# Minibinder variants against a Bradyrhizobium UspA family protein

An exposed β-strand edge poses a double chemical problem: its polar backbone needs hydrogen-bond partners, while the side chains around it need a complementary surface. On this target, a UspA family protein from Bradyrhizobium, the strand is rich in valine, with serines, a histidine and an arginine nearby.

Target sequence: MTNIMVATDGSKGACRAIDVAADLARALSCDLLIVTVADRLLGEEVRQLPHTGASPSDLLEAFTGQTLKAAEARARELGLSRIEVRTCWGDVTQCLIDLATTTSARMIVVGRRGRGQLAGLLLGSVSHKVVSLAPCAVVVVP

Starting minibinder, 65 residues: MRVRIERLENGLKVFVYDDDSIKPRAIIYVFYNYAIIDFSNASQELKKQTYDAALDLNEELVRAR

Here is the predicted structure of the unmutated complex.
């Protein structure tokens, strides 16, 4: 059809979500759209790290780029070749919904998250909101 | 919320109805590693209930493995 969209924040739950999204994209002959998400809360937590000489925005950009590279590499290991990447930050839910709408995504894949992950990057409330607002089916990966 | 559950080889297909509907407002496919939720004209309240039900059913399916 079009694409399977997957949100990742680099957590262990997001790794499982990438695996599921890649399998679905292969099974349904869809493109994979990987969306790196960085909530504004991530920006605050990065700012609280010990000073290292790098600016908070530099650290955030490095984090999202590294997350994208890892996710894309994993999807290619699973046999996909048609992969697109995007970044969402700030209002993550709104960005995900807007992207799903404009790309006519067939499904949105999100991970369920508990507490204690790095920075609380993808809270359970994001997955709840995506399920409520998505214009398409939502896949929730525990 | 009312549900009808159909067993699949490795999961569940769940039809979700609100109290007044004769047609499903959501279909959930529950597997060991994930759940798929697809709505048809569901209220926000039903969507929240469906999300919670999907996760609960996934936990039950995993526990029974």
């Amino acid at each position: 059809m079009t694409n399977i969209m997957v949100a990742t924040d680099g957590s262990k739950g997001a790794c499982r979500a990438i695996d599921v999204a890649a399998d679905l994209a292969r099974a349904l002959s869809c493109d994979l759209l990987i969306v790196t998400v960085a909530d504004r809360l991530l920006g605050e937590e990065v700012r609280q790290l010990p000073h290292t000489g790098a600016s908070p925005s530099d650290l955030l950009e490095a984090f999202t780029g590294q997350t994208l590279k890892a996710a894309e590499a994993r999807a290619r290991e699973l046999g996909l070749s048609r992969i697109e990447v995007r970044t969402c930050w700030g209002d993550v839910t709104q960005c995900l919904i807007d992207l799903a709408t404009t790309t006519s995504a067939r499904m949105i894949v999100v991970g369920r998250r508990g507490r204690g992950q790095l920075a609380g990057l993808l809270l359970g409330s994001v997955s709840h909101k995506v399920v409520s607002l998505a214009p398409c089916a939502v896949v929730v990966v525990p | 919320m009312r549900v009808r559950i159909e067993r699949l080889e490795n999961g569940l297909k769940v039809f979700v109805y609100d109290d007044d509907s004769i047609k499903p407002r959501a279909i959930i496919y529950v597997f060991y590693n994930y759940a798929i939720i697809d709505f048809s004209n569901a209220s926000q309240e039903l969507k929240k209930q469906t999300y919670d039900a999907a996760l609960d059913l996934n936990e039950e399916l995993v526990r029974a493995r």

The binder's fourth strand paired with target Val138 and Val140, and its first helix lay against the target helix bearing Ser127 to Ser132. All structures and binding effects described here were inferred by computation, not observed in experiments. Each round mutated the running best binder and was compared with it.

Round 1. I37H and Y51W changed a strand isoleucine that touched target Val131 and paired with Val138, and a helix tyrosine that hydrogen-bonded to target Ser127 while resting on His128, Val131 and Val140. The variant ranked lower. It had no reliable pose; added polarity at 37 or bulk at 51 may have been responsible.

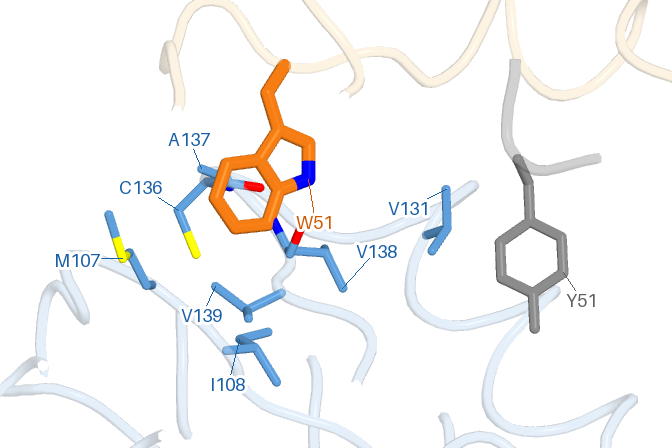
Y51W is overlaid on the earlier pose near target Val131 and Val138, with the old side chain gray, the new one orange and target residues blue. Each close-up shows one of several predicted models, with close polar atoms joined by dashes; a bond that most other predictions lack is treated as absent in the text.

Round 2. N33L replaced a loop asparagine that grazed target Val141 and Pro142, and Y51Q replaced the tyrosine on the target helix. The predicted effect was negative, with the binder's placement uncertain. Glutamine can hydrogen-bond but lacks a ring to cover Val131, although the loop mutation may also have contributed.

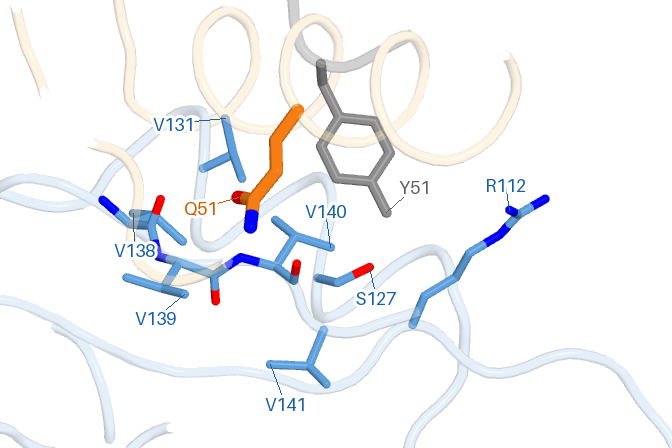
Y51Q is overlaid on the earlier pose near target Ser127, Val131 and Val140.

Round 3. Y51S alone changed the tyrosine that reached target Ser127 and Val131. It ranked lower and gave no dependable pose. Serine retains a hydroxyl, so the tyrosine's length and aromatic surface probably mattered.

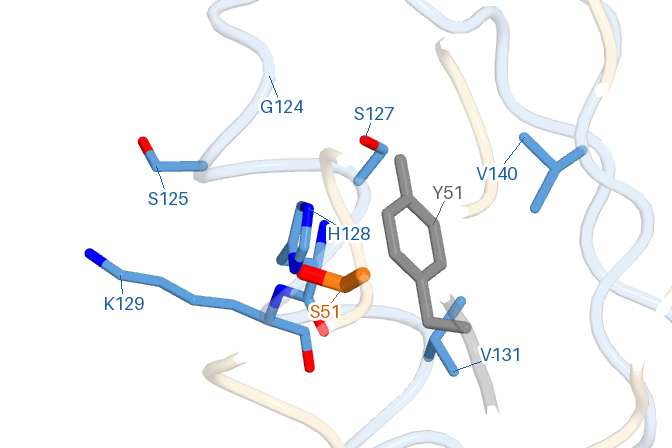
Y51S is overlaid on the earlier pose beside target Ser127, His128 and Val131.

Round 4. Y34M replaced a strand tyrosine lying against target Val20, Val139 and Val141. The variant ranked far higher and became the running best. Met34 kept Val20 and Val139, gave up Val141 and reached Leu24. A flexible, nonpolar chain probably fitted this aliphatic patch between the target's helix and strand better than a rigid ring with a polar tip.

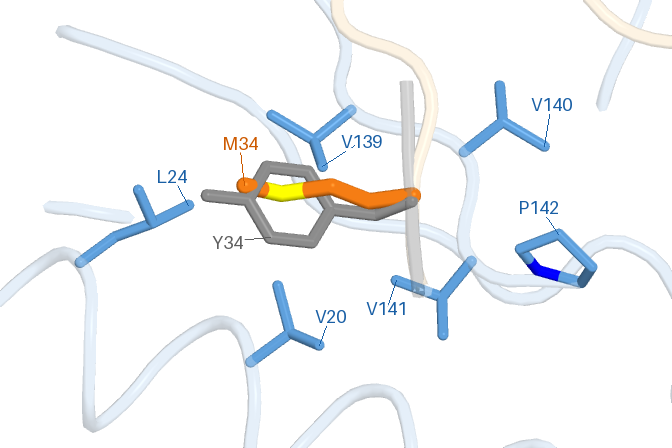
Y34M is shown with target Val20, Leu24, Val139 and Val141.

Round 5. L55K changed a helix leucine that leaned on target Arg112. The predicted effect was strongly negative, and no trustworthy pose emerged. Leucine can pack along arginine's hydrocarbon stem, whereas lysine would bring a second positive charge, making repulsion a likely cause.

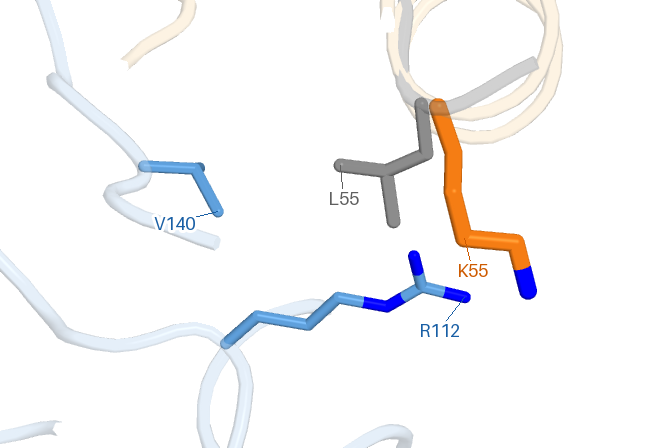
L55K is overlaid on the earlier pose near target Arg112 and Val140.

Round 6. I37T replaced the isoleucine whose side chain met target Val131 and whose backbone bonded to Val138. This ranked far lower, with the pose unresolved. Threonine keeps the β-branching but is smaller and polar, suggesting that the position needed hydrophobic packing as well as a shape suited to a strand.

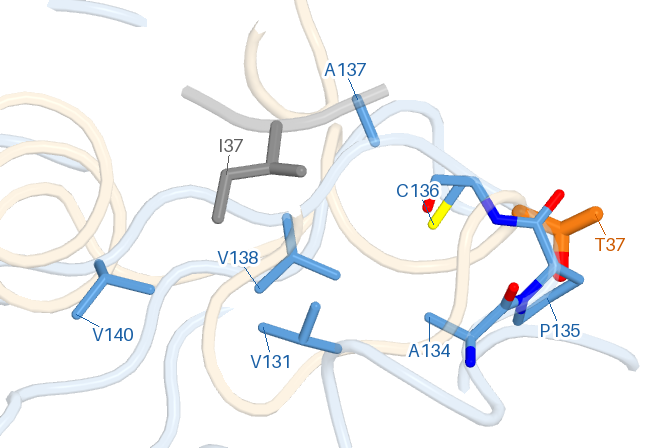
I37T is overlaid on the earlier pose beside target Val131 and Val138.

Round 7. L55G removed the helix side chain resting against target Arg112. The design ranked far lower. Gly55 made no lasting target contact, and the binder shifted position. Lost packing and glycine's tendency to loosen helices were both plausible causes.

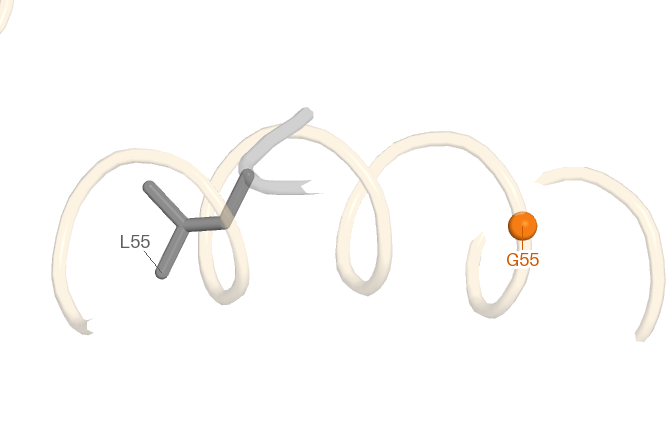
L55G is shown with the old binder overlaid on the new pose.

Round 8. M34K exchanged the methionine nestled among target Val20, Leu24 and Val139. Its predicted effect was large and negative, leaving no reliable pose. Lysine is similarly long and flexible, so the cost probably came from placing a charge in a nonpolar patch.

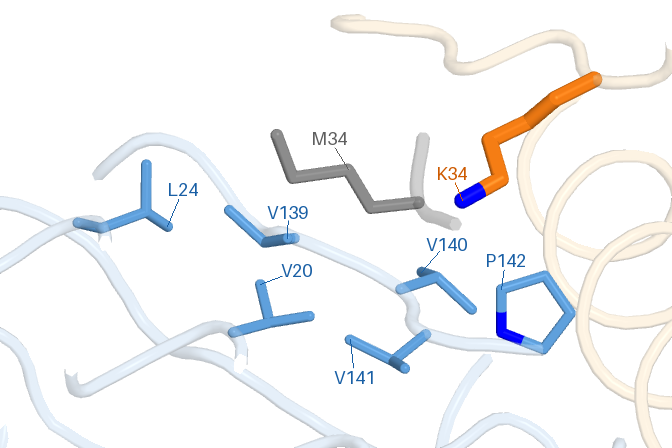
M34K is overlaid on the earlier pose among target Val20, Leu24 and Val139.

Round 9. N33M and I37W altered the loop residue that brushed target Val20, Val141 and Pro142, and the strand residue against Val131. Together they ranked far lower, and the binder could not be placed with confidence. Tryptophan may have crowded the paired strands, but its effect was not isolated.

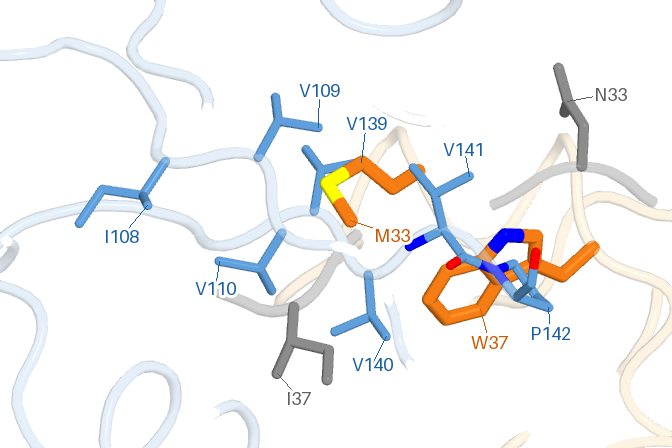
I37W and N33M are overlaid on the earlier pose near target Val139 to Pro142.

Round 10. D38T replaced a strand aspartate in contact with target Ala137. The predicted effect was negative. Thr38 touched the same alanine, so the contacts did not explain the difference.

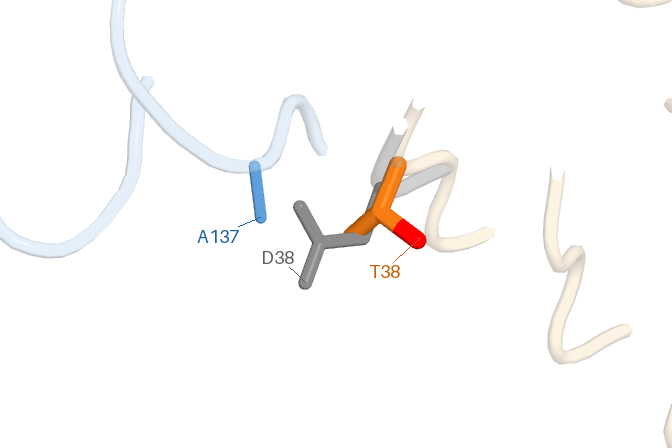
D38T is shown beside target Ala137.

Round 11. K23E and K48D reversed two charges, at a loop lysine with no persistent target contact and a helix lysine lying against target His128. The pair ranked higher, and both were carried forward. Glu23 still had no steady partner, while Asp48 hydrogen-bonded to His128. Binder Gln44 also gained a hydrogen bond to target Ser132, and binder Leu55 reached target Val140. A carboxylate plausibly suited the histidine better, though either mutation could have contributed.

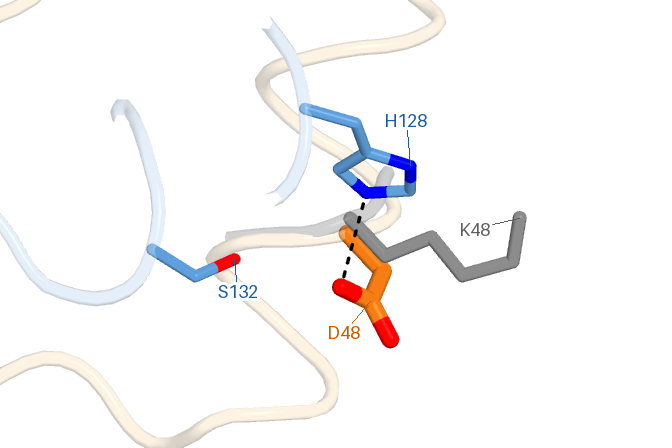
K48D is shown with target His128 and Ser132.

Round 12. A35W enlarged a strand alanine whose backbone hydrogen-bonded to target Val140. It ranked far lower than the running best. Trp35 kept that bond and pressed against Val140 and Pro142, but binder Leu55 lost its Val140 contact. The bulky ring may have gained its contacts by disturbing the neighboring helix's fit.

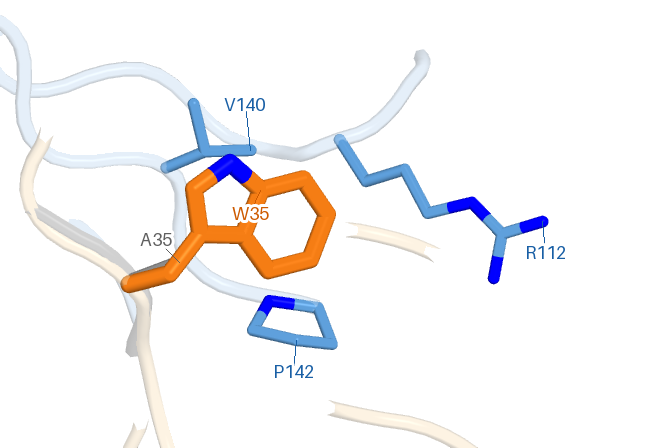
A35W is shown with target Arg112, Val140 and Pro142.

Round 13. F39N replaced a strand phenylalanine that covered target Val131. A strongly negative predicted effect followed, with no dependable pose. The small polar amide probably left a gap in the hydrophobic cluster that binder Ile37, Phe39 and Tyr51 had formed around that valine.

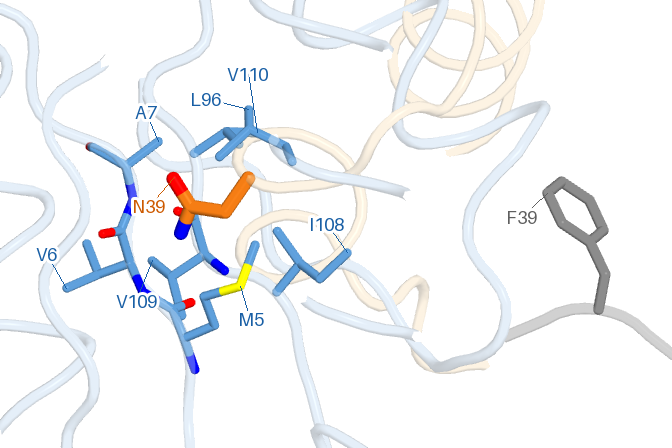
F39N is overlaid on the earlier pose with target Ile108, Val109 and Val110.

Round 14. A35L changed the alanine paired with target Val140. The ranking was essentially unchanged, and the running best kept alanine. Leu35 preserved the backbone bond, and both it and binder Tyr51 gained packing against Val140. However, binder Asp48 lost its bond to target His128 and binder Leu55 left Val140, so gains and losses may have cancelled.

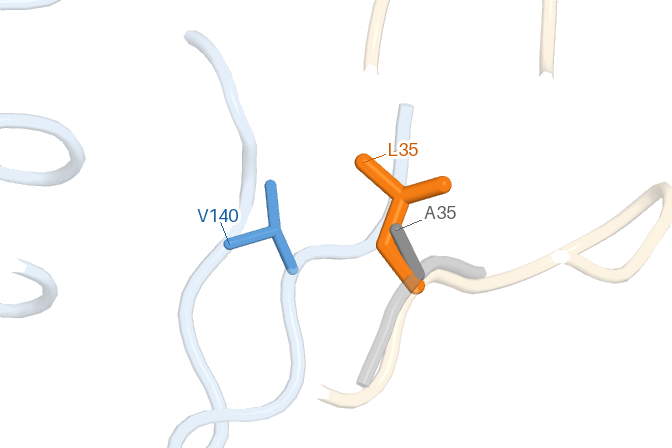
A35L is shown beside target Val140.

Round 15. F39A and E59N changed the phenylalanine on target Val131 and the helix glutamate that formed a salt bridge with target Arg112. The combination ranked far lower, its pose uncertain. Losing the ring, the charge or both could have accounted for this.

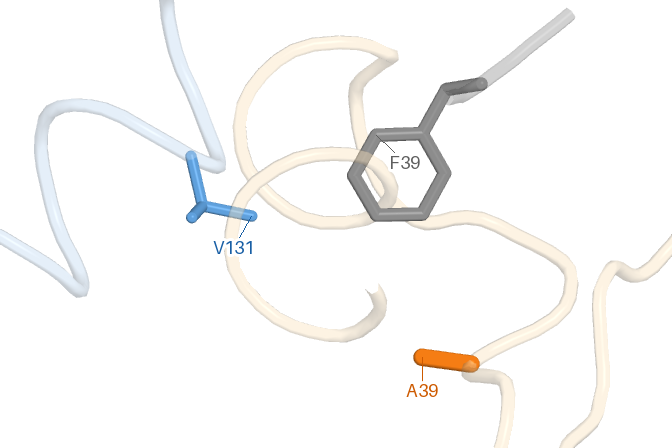
F39A is overlaid on the earlier pose beside target Val131.

Round 16. L55K was applied again, now to a leucine touching both target Arg112 and Val140. The predicted effect was once more strongly negative, without a reliable pose. The binder's added acidic residues apparently did not make a positive charge acceptable at this spot.

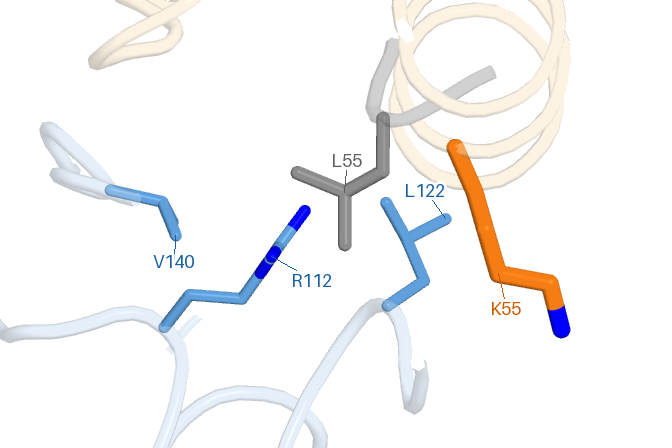
L55K is shown with target Arg112, Leu122 and Val140.

Round 17. A35V replaced the alanine bonded through its backbone to target Val140. This ranked higher and became the running best. Val35 kept the bond and added no contacts, so these offered no explanation. Valine's preference for β-strands may have steadied the pairing without the rearrangements that came with the larger leucine and tryptophan.

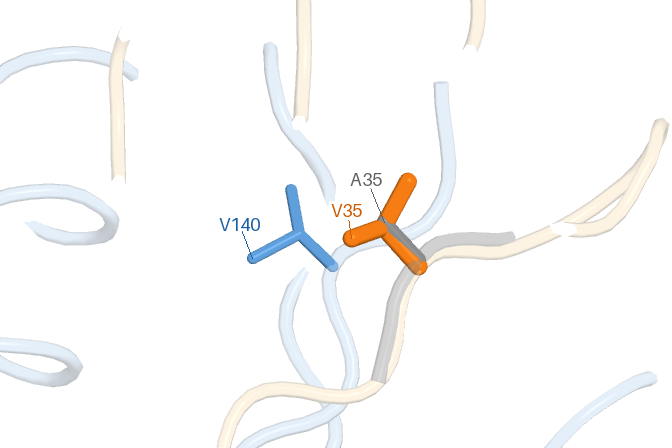
A35V is shown beside target Val140.

Round 18. Y51A and E59Q changed the tyrosine against target Ser127, His128 and Val131, and the glutamate paired with target Arg112. The variant ranked far lower. Ala51 only grazed Val131, Gln59 merely brushed target Arg112 and Leu122, and binder Asp48 switched its hydrogen bond from target His128 to Ser132. The helix had probably lost two anchors, whose separate contributions were unresolved.

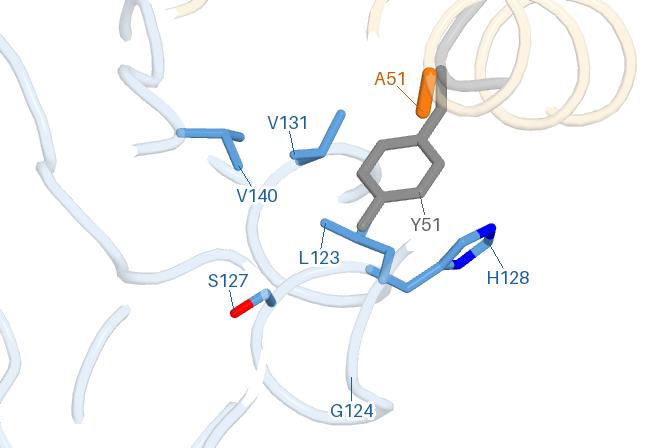
Y51A is shown with target Ser127, His128 and Val131.

The best design overall came from round 17 and carried K23E, Y34M, A35V and K48D. It ranked far higher than the start, with a confidently predicted interface.

Final sequence: MRVRIERLENGLKVFVYDDDSIEPRAIIYVFYNMVIIDFSNASQELKDQTYDAALDLNEELVRAR

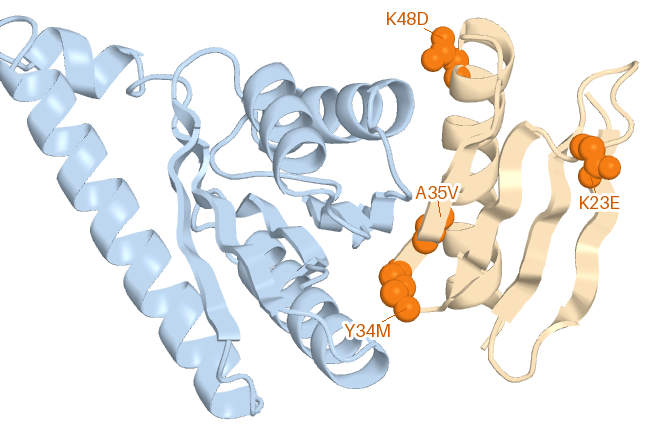
The final complex is shown with the target pale blue, the binder pale orange and side chains that differ from the start as orange spheres.

The predictions favored a binder strand paired with target Val138 and Val140 and lined with well-sized nonpolar side chains. That meant flexible Met34 against target Val20, Leu24 and Val139, compact Val35, Ile36 against target Val139, and Ile37 and Phe39 around target Val131. Aspartate was preferred to threonine at binder position 38.

On the binder helix, they favored aromatic Tyr51 reaching target Ser127, and nonpolar Leu55 with acidic Glu59 beside target Arg112. Binder Asp48 bonded to target His128, and binder Gln44 and Lys47 to target Ser132, although none of these three, nor Glu59, was tested alone. The predictions argued against lysine at 34 or 55, glycine at 55, tryptophan at 35, and small polar replacements at 37, 39 or 51.